User: The target is UPF0102 protein B5M54_03255, from unclassified Candidatus Aminicenantes: MPAVTKNTLQEKEDKKSYGHKGELLAVRYLQRKKYDVLETNFRFGRGEIDIIAKDKDTLVFVEVKTRRNEVFGYPEEGVNRQKQKQIKAVARGYLFQKKVKAASIRFDVIAVCYRSPEDYSIHHIPDAF

The starting nanobody, numbered sequentially along its chain, is: QWQLVESGGGLVQAGGSLRLSCTASGRISSDDVAGWYRQTAGNEREWVAFIMDRTYIDYADSVKGRFTISRDNAKNTVYLQMNSLKPEDTAVYYCARRKFGIDVTSNDFYWGQGTPVTVSS

Predicted starting complex, target first:
Amino acid sequence: MPAVTKNTLQEKEDKKSYGHKGELLAVRYLQRKKYDVLETNFRFGRGEIDIIAKDKDTLVFVEVKTRRNEVFGYPEEGVNRQKQKQIKAVARGYLFQKKVKAASIRFDVIAVCYRSPEDYSIHHIPDAF
Amino acid sequence: QWQLVESGGGLVQAGGSLRLSCTASGRISSDDVAGWYRQTAGNEREWVAFIMDRTYIDYADSVKGRFTISRDNAKNTVYLQMNSLKPEDTAVYYCARRKFGIDVTSNDFYWGQGTPVTVSS
Repeated sequence: MPAVTKNTLQEKEDKKSYGHKGELLAVRYLQRKKYDVLETNFRFGRGEIDIIAKDKDTLVFVEVKTRRNEVFGYPEEGVNRQKQKQIKAVARGYLFQKKVKAASIRFDVIAVCYRSPEDYSIHHIPDAF
Repeated sequence: QWQLVESGGGLVQAGGSLRLSCTASGRISSDDVAGWYRQTAGNEREWVAFIMDRTYIDYADSVKGRFTISRDNAKNTVYLQMNSLKPEDTAVYYCARRKFGIDVTSNDFYWGQGTPVTVSS
């Protein structure tokens, strides 16, 4: 009983930890590629954008996807249409609330795929949608 | 070029209500967003409310639960219903719209001239 309860709590903490770790890895990845990371976990209305960054004069809104246990052999297909609409709505909220101007806007996906906690790959899909 | 005309401001006692209106001249598309800002003397305009497509809405924390934004596309009008007003809500209220399109370089803000609201205690 205690071991099962402890394992269940550990599984919840692991999922939260992998998601948070994946977002940190994506931020570091973007910084190594010379992006200027402006915000993480920006919430607006009923939606959220995981990372907002600037690639030179392009404002980039990034969805981070985290996967465990190997099934991912290739870059993730994409963000379904409903999620795309939500991300685009949050992006408009950001631009409105912050009064930001940008020469162009881009929506990217970063997929972080774990085989184990220390063994992962990052797949960056620029202009994903 | 849009011209934005605000109305509905004035003097009201604390606890009272006002409804602000903002009517745009010119065509509005579904990609356009609207909202309200407010400004007290010596300060920058602060965001108050946002609306897109009638249903995607957010508010500044300081007004949540008291203010309601809505739009009537047939009239090119955005409303701000302000209830339970506090003296801290005293400001000049600005209607704002932002056009988003394929051409990002036309992401200009369009501002009304402002309508004063004074909430007395």

Advisor: Every structure and binding outcome here comes from computation, not experiment.

User: With the starting design as the template, how does D58N/F100Y/V104T fare? Binder D58 touches target F44 and hydrogen-bonds to G45's backbone, F100 meets target R92 and L95, and V104 meets target I105.

Advisor: It scores far below the template. No reliable complex emerges, and no single edit can be blamed.

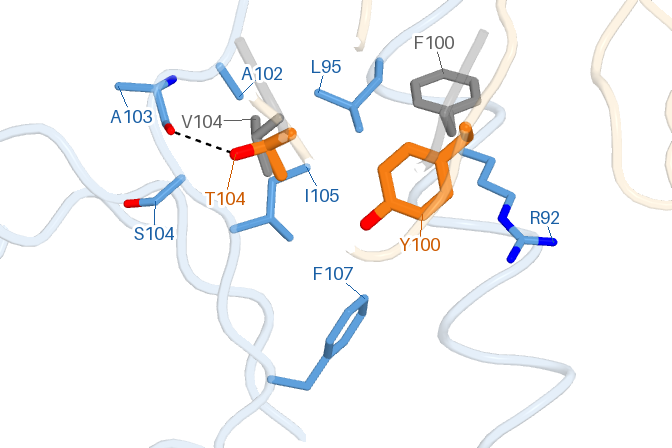
V104T and F100Y near target R92, L95 and I105, with old side chains gray, new ones orange and target residues blue. Each close-up shows one of several predicted models, with close polar atoms joined by dashes; some don't hold up in repeat predictions, and the text doesn't count them.

User: What about R98Y? This CDR3 arginine rests on target L95 and hydrogen-bonds to the target backbone at L95 and V100.

Advisor: The predicted loss is large, and the binder's placement becomes uncertain. Tyrosine probably cannot reproduce those bonds, which this template may depend on.

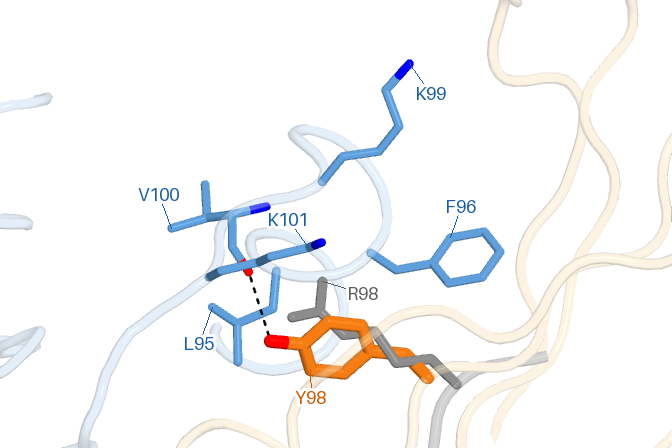
R98Y beside target L95, F96 and V100.

User: And I102F, where isoleucine has no stable target contact?

Advisor: It ranks worse. The ring reaches target K88, R92, L95, I105 and F107, but binder R98 and F100 stop packing against L95, suggesting it displaces useful contacts.

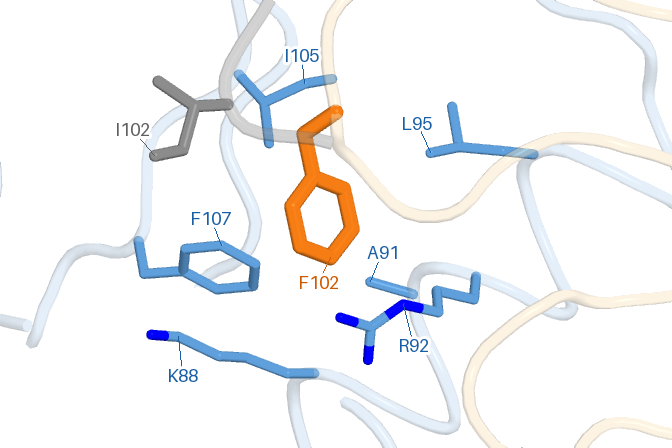
I102F among target K88, R92, L95 and F107, with the old binder overlaid on the new pose.

User: Binder F100 lies against target R92 and L95. What does F100L do?

Advisor: The modelled interface deteriorates. Leucine keeps only R92, so a broad aromatic ring may suit this surface better.

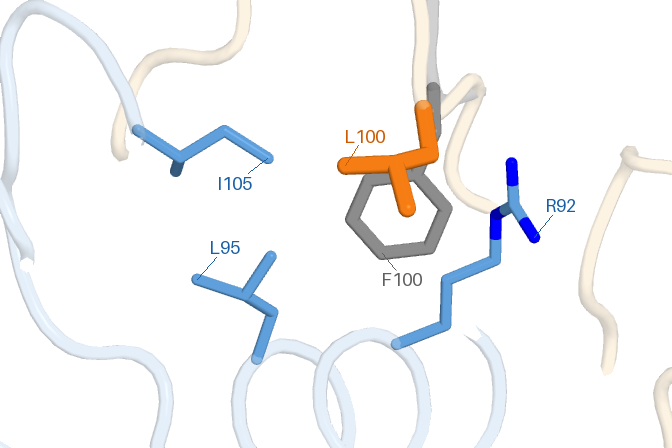
F100L near target R92, L95 and I105.

User: What about D58N alone, at the aspartate contacting target F44 and G45?

Advisor: It brings a large predicted gain and becomes the template. N58 hydrogen-bonds to the target backbone at both R43 and G45, plausibly because an amide can donate hydrogen bonds as well as accept them. Nearby packing shifts too: binder M52 gains target F44, while binder W47 loses it.

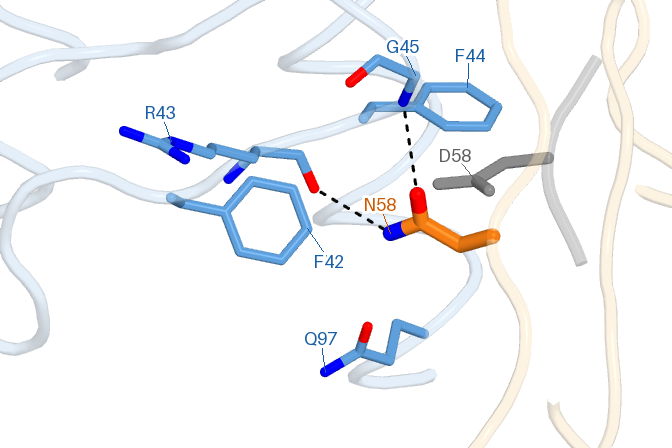
D58N beside target R43, F44 and G45.

User: Binder D103 has no consistent target contact. How does D103E rank?

Advisor: Far worse, with no dependable binding geometry. The contacts do not explain why.

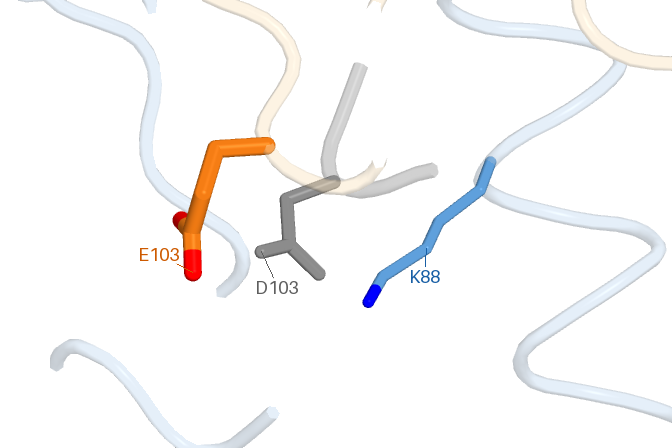
D103E near target K88.

User: And R98Y/F100Y/V104T? Here R98 bonds to the target backbone and touches target F96, F100 meets target R92 and L95, and V104 meets target K88, R92, I105 and F107.

Advisor: It scores about level, so the template stays. Y98 loses the backbone bonds but lies against target L95 and F96, Y100 keeps R92, and T104 touches I105 and bonds to target A103's backbone. These contacts may compensate, so the cost of R98Y seems to depend on context.

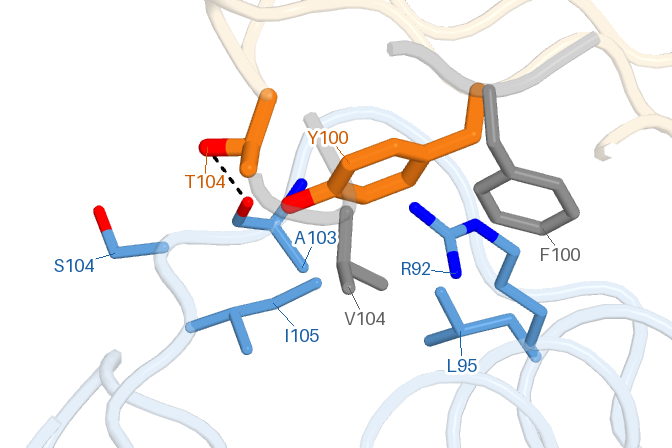
V104T and F100Y near target R92, A103 and I105, with the old binder overlaid on the new pose.

User: In CDR1, D31 touches target R92. What happens with D31Y?

Advisor: The calculation disfavors it. Tyrosine still touches R92, but lacks the negative charge that probably complements that arginine.

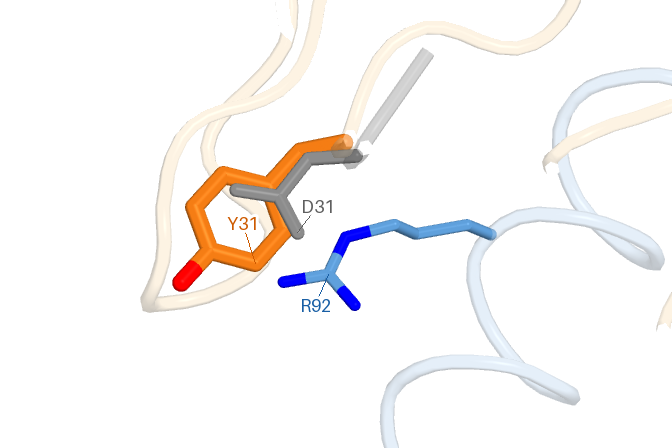
D31Y beside target R92.

User: How about M52L/V104T/S106L? M52 contacts target F44 and A89, V104 sits on the target patch around K88 and F107, and S106 has no lasting partner.

Advisor: The ranking is essentially unchanged, and the template is kept. L52 preserves methionine's contacts, while neither T104 nor L106 engages steadily. New contacts from binder D31 to target R92 and binder F100 to target F107 may offset the lost valine packing.

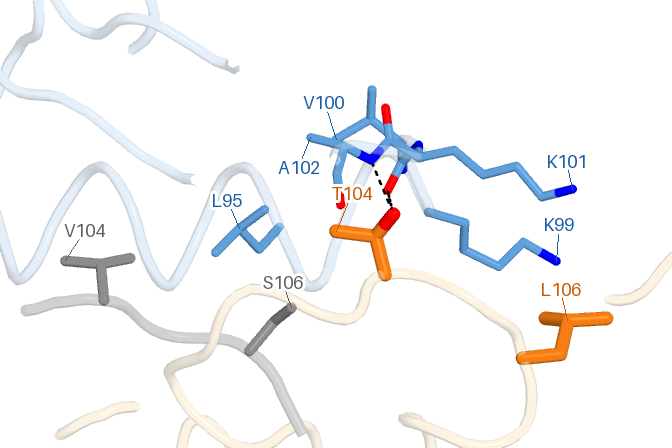
V104T and S106L near target L95, K99 and V100, with the old binder overlaid on the new pose.

User: And M52L/T55R/N107S? M52 meets target F44 and A89, T55 grazes target G45 and R46, and binder N107 makes no regular contact.

Advisor: This variant scores above the template and replaces it. L52 keeps the same partners, R55 lies against target R46 with a hydrogen bond between their backbones, and S107 stays unengaged. Binder Y56 also gains target Q86. A closer CDR2 fit may explain the gain, though no edit is isolated.

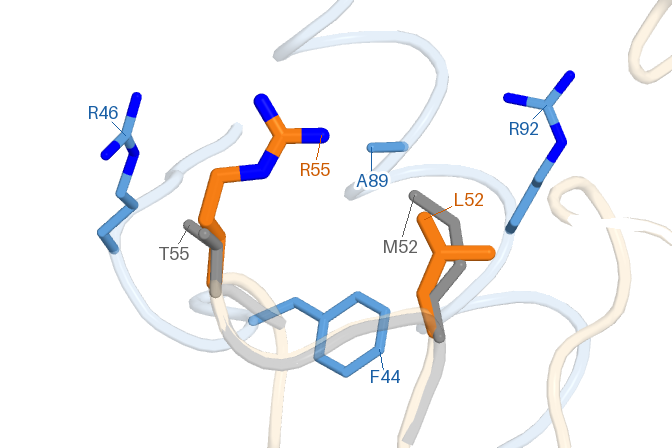
M52L and T55R near target F44, R46 and A89.

User: What of D31S/A96Y/R98A? D31 hydrogen-bonds with target R92, binder A96 and R98 both touch target F96, and R98 bonds to the target backbone.

Advisor: It is strongly disfavored by the calculation, which finds no convincing complex. Tyrosine may crowd F96 while alanine removes arginine's bonds, but the effects cannot be separated.

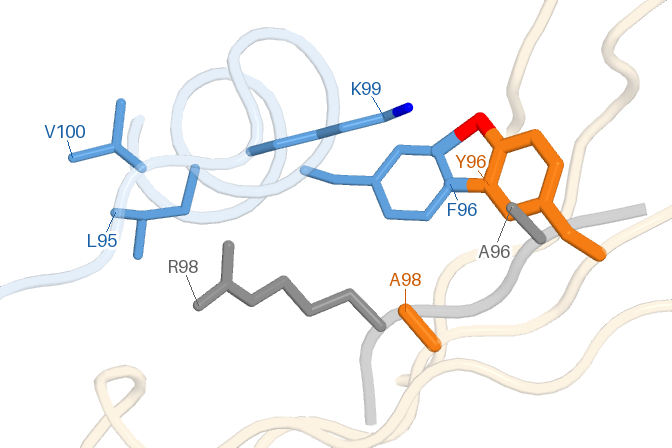
R98A and A96Y near target L95, F96 and V100.

User: How does F50K/N58D/F109W compare? F50 covers target F44, G93, F96 and Q97, N58 bonds to target R43 and G45, and F109 meets target F96 and K99.

Advisor: It ranks far worse, without a trustworthy placement. It reverses the favorable D58N and puts a charge against target aromatic rings, both plausible costs. The part played by F109W is unclear.

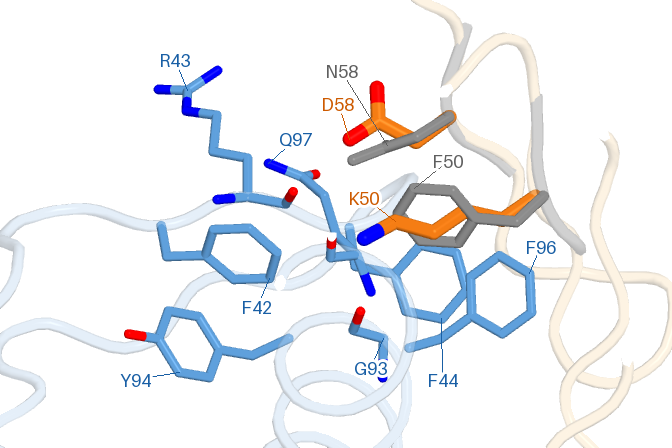
F50K and N58D near target R43, F44 and F96, with the variant overlaid on the template's pose.

User: Binder V104 now touches target K88, R92 and F107. What does V104W change?

Advisor: It scores about the same and is not carried forward. Tryptophan adds target A91, L95 and I105, but binder R55 loses its hold on target R46, perhaps cancelling the benefit.

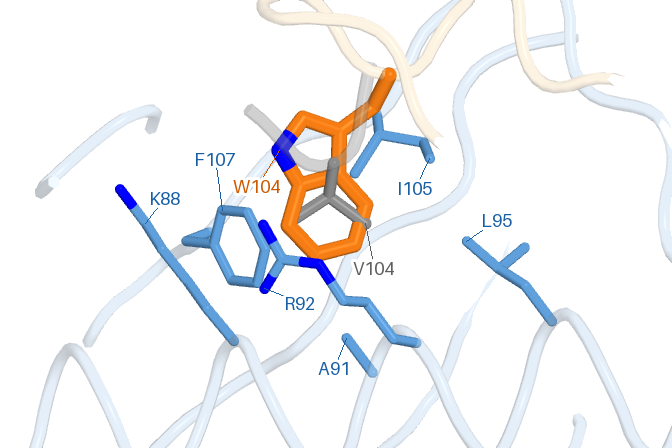
V104W among target K88, A91, R92, L95, I105 and F107.

User: And A34M/R55G/V104T? A34 skims target F96, R55 holds target R46, and V104 meets target K88, R92 and F107.

Advisor: The result is a predicted loss. M34 remains marginal, G55 keeps the backbone bond without the packing, and T104 has no steady partner. Reduced packing at 55 and 104 may contribute.

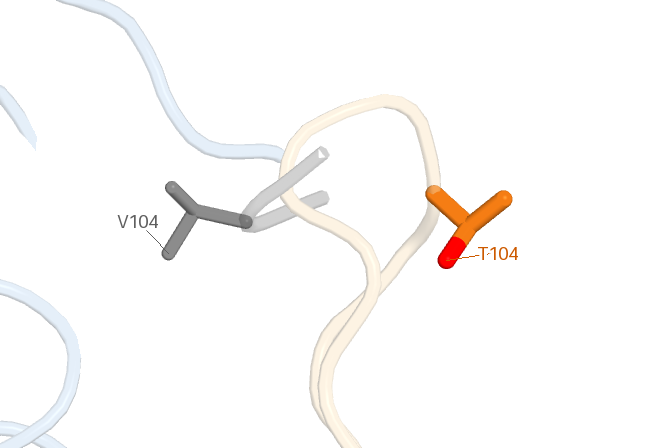
V104T with the old binder overlaid on the new pose and no target residue close enough to draw.

User: What about L52V, at the leucine contacting target F44 and A89?

Advisor: The modelled interface deteriorates sharply. Valine keeps both partners, but binder R55 loses target R46, and N58 loses its bond to target R43. The shorter, beta-branched side chain may shift CDR2.

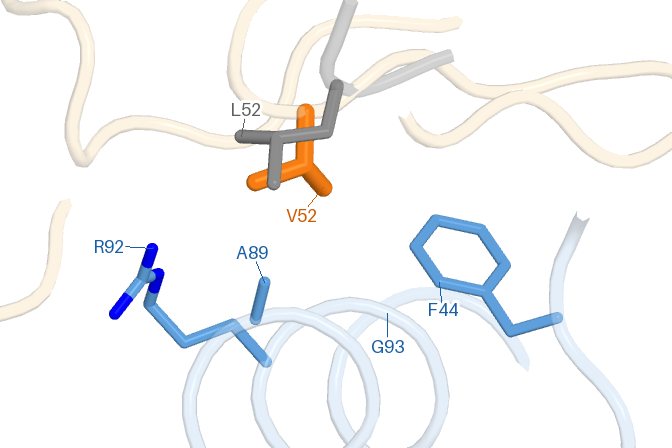
L52V beside target F44 and A89.

User: How does R55K fare, given arginine's packing and backbone bond with target R46?

Advisor: It scores below the template. Lysine only brushes target G45 and R46, suggesting that positive charge alone cannot replace arginine's long, flat-ended side chain.

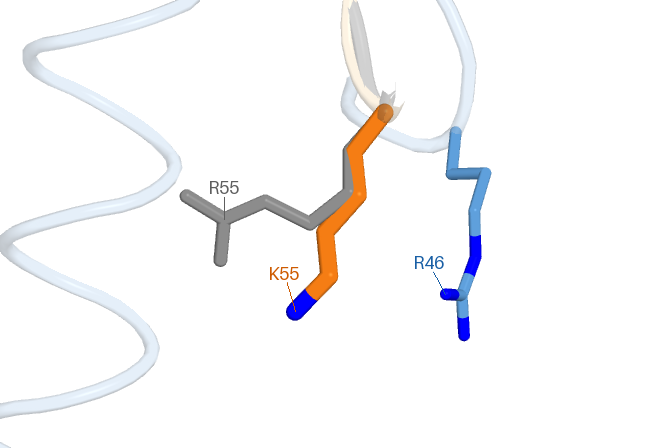
R55K beside target R46.

User: And Y56W/R98Y/I102F? Y56 touches target F44, Q86 and A89, R98 engages target L95, F96 and V100, and I102 grazes target R92.

Advisor: It ranks worse. W56 adds target G47 and V90, Y98 packs without the backbone bonds, and F102 just brushes target K88. Binder R55 also loses target R46, so lost hydrogen bonds may outweigh the added packing.

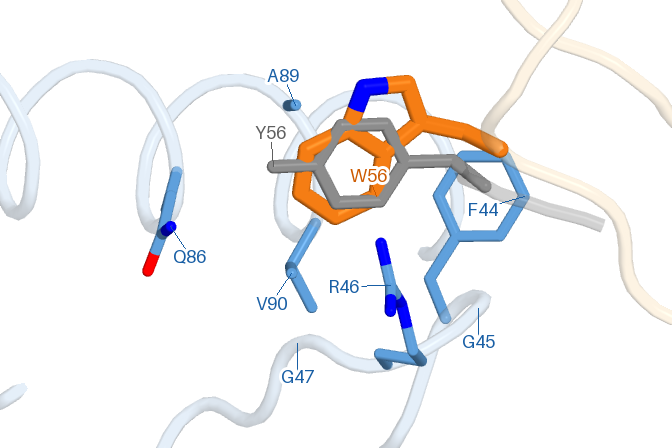
Y56W among target F44, G47, Q86, A89 and V90.

User: What does V33W/N58F/F100Y do? V33 meets target R92 and F96, N58 bonds to target R43 and G45, and F100 meets target R92 and L95.

Advisor: The predicted loss is large, with no well-defined complex. Phenylalanine cannot make asparagine's side-chain bonds, and tryptophan may overfill position 33, though neither edit is tested alone.

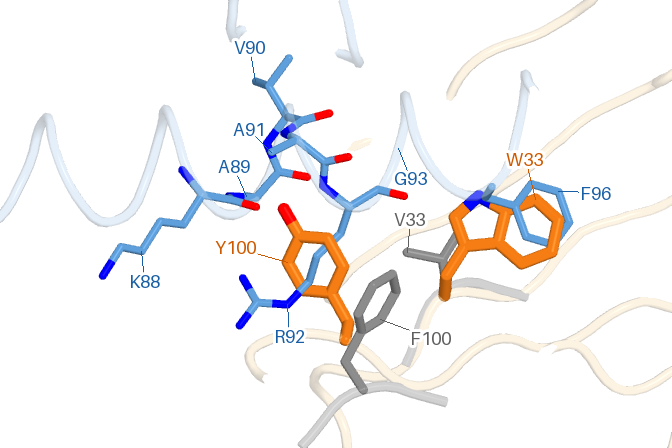
F100Y and V33W near target R92 and F96, with the variant overlaid on the template's pose.

User: Which design ranks best overall?

Advisor: The template carrying M52L/T55R/D58N/N107S, which scores far above the start and has a confidently predicted interface: QWQLVESGGGLVQAGGSLRLSCTASGRISSDDVAGWYRQTAGNEREWVAFILDRRYINYADSVKGRFTISRDNAKNTVYLQMNSLKPEDTAVYYCARRKFGIDVTSSDFYWGQGTPVTVSS

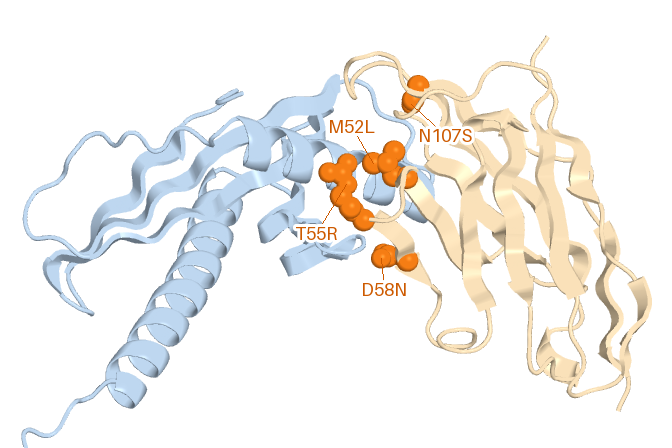
The final complex, with the target pale blue, the binder pale orange and side chains differing from the start as orange spheres.

User: What does this target want from a binder?

Advisor: The predictions favor a CDR2 that hydrogen-bonds to the target backbone from R43 to R46. Asparagine at binder position 58 has the clearest support. Arginine is preferred to lysine at 55, and leucine to valine at 52.

Around target F44 and F96, the modelled interface rests on binder aromatics Y37, F50, Y56 and F109, alongside small V33 and A96, though none is varied alone. Near target R92 and L95, the predictions favor acidic D31, an aromatic ring at binder position 100, and R98 for its backbone bonds. Binder position 104 is more tolerant, accepting valine or tryptophan.

The calculations argue against aspartate at 58, and against assuming that conservative edits such as D103E are harmless. They also give no reward for bulk alone: larger rings at binder positions 102 and 104 touch more of the target, yet contacts elsewhere are lost and no predicted gain follows.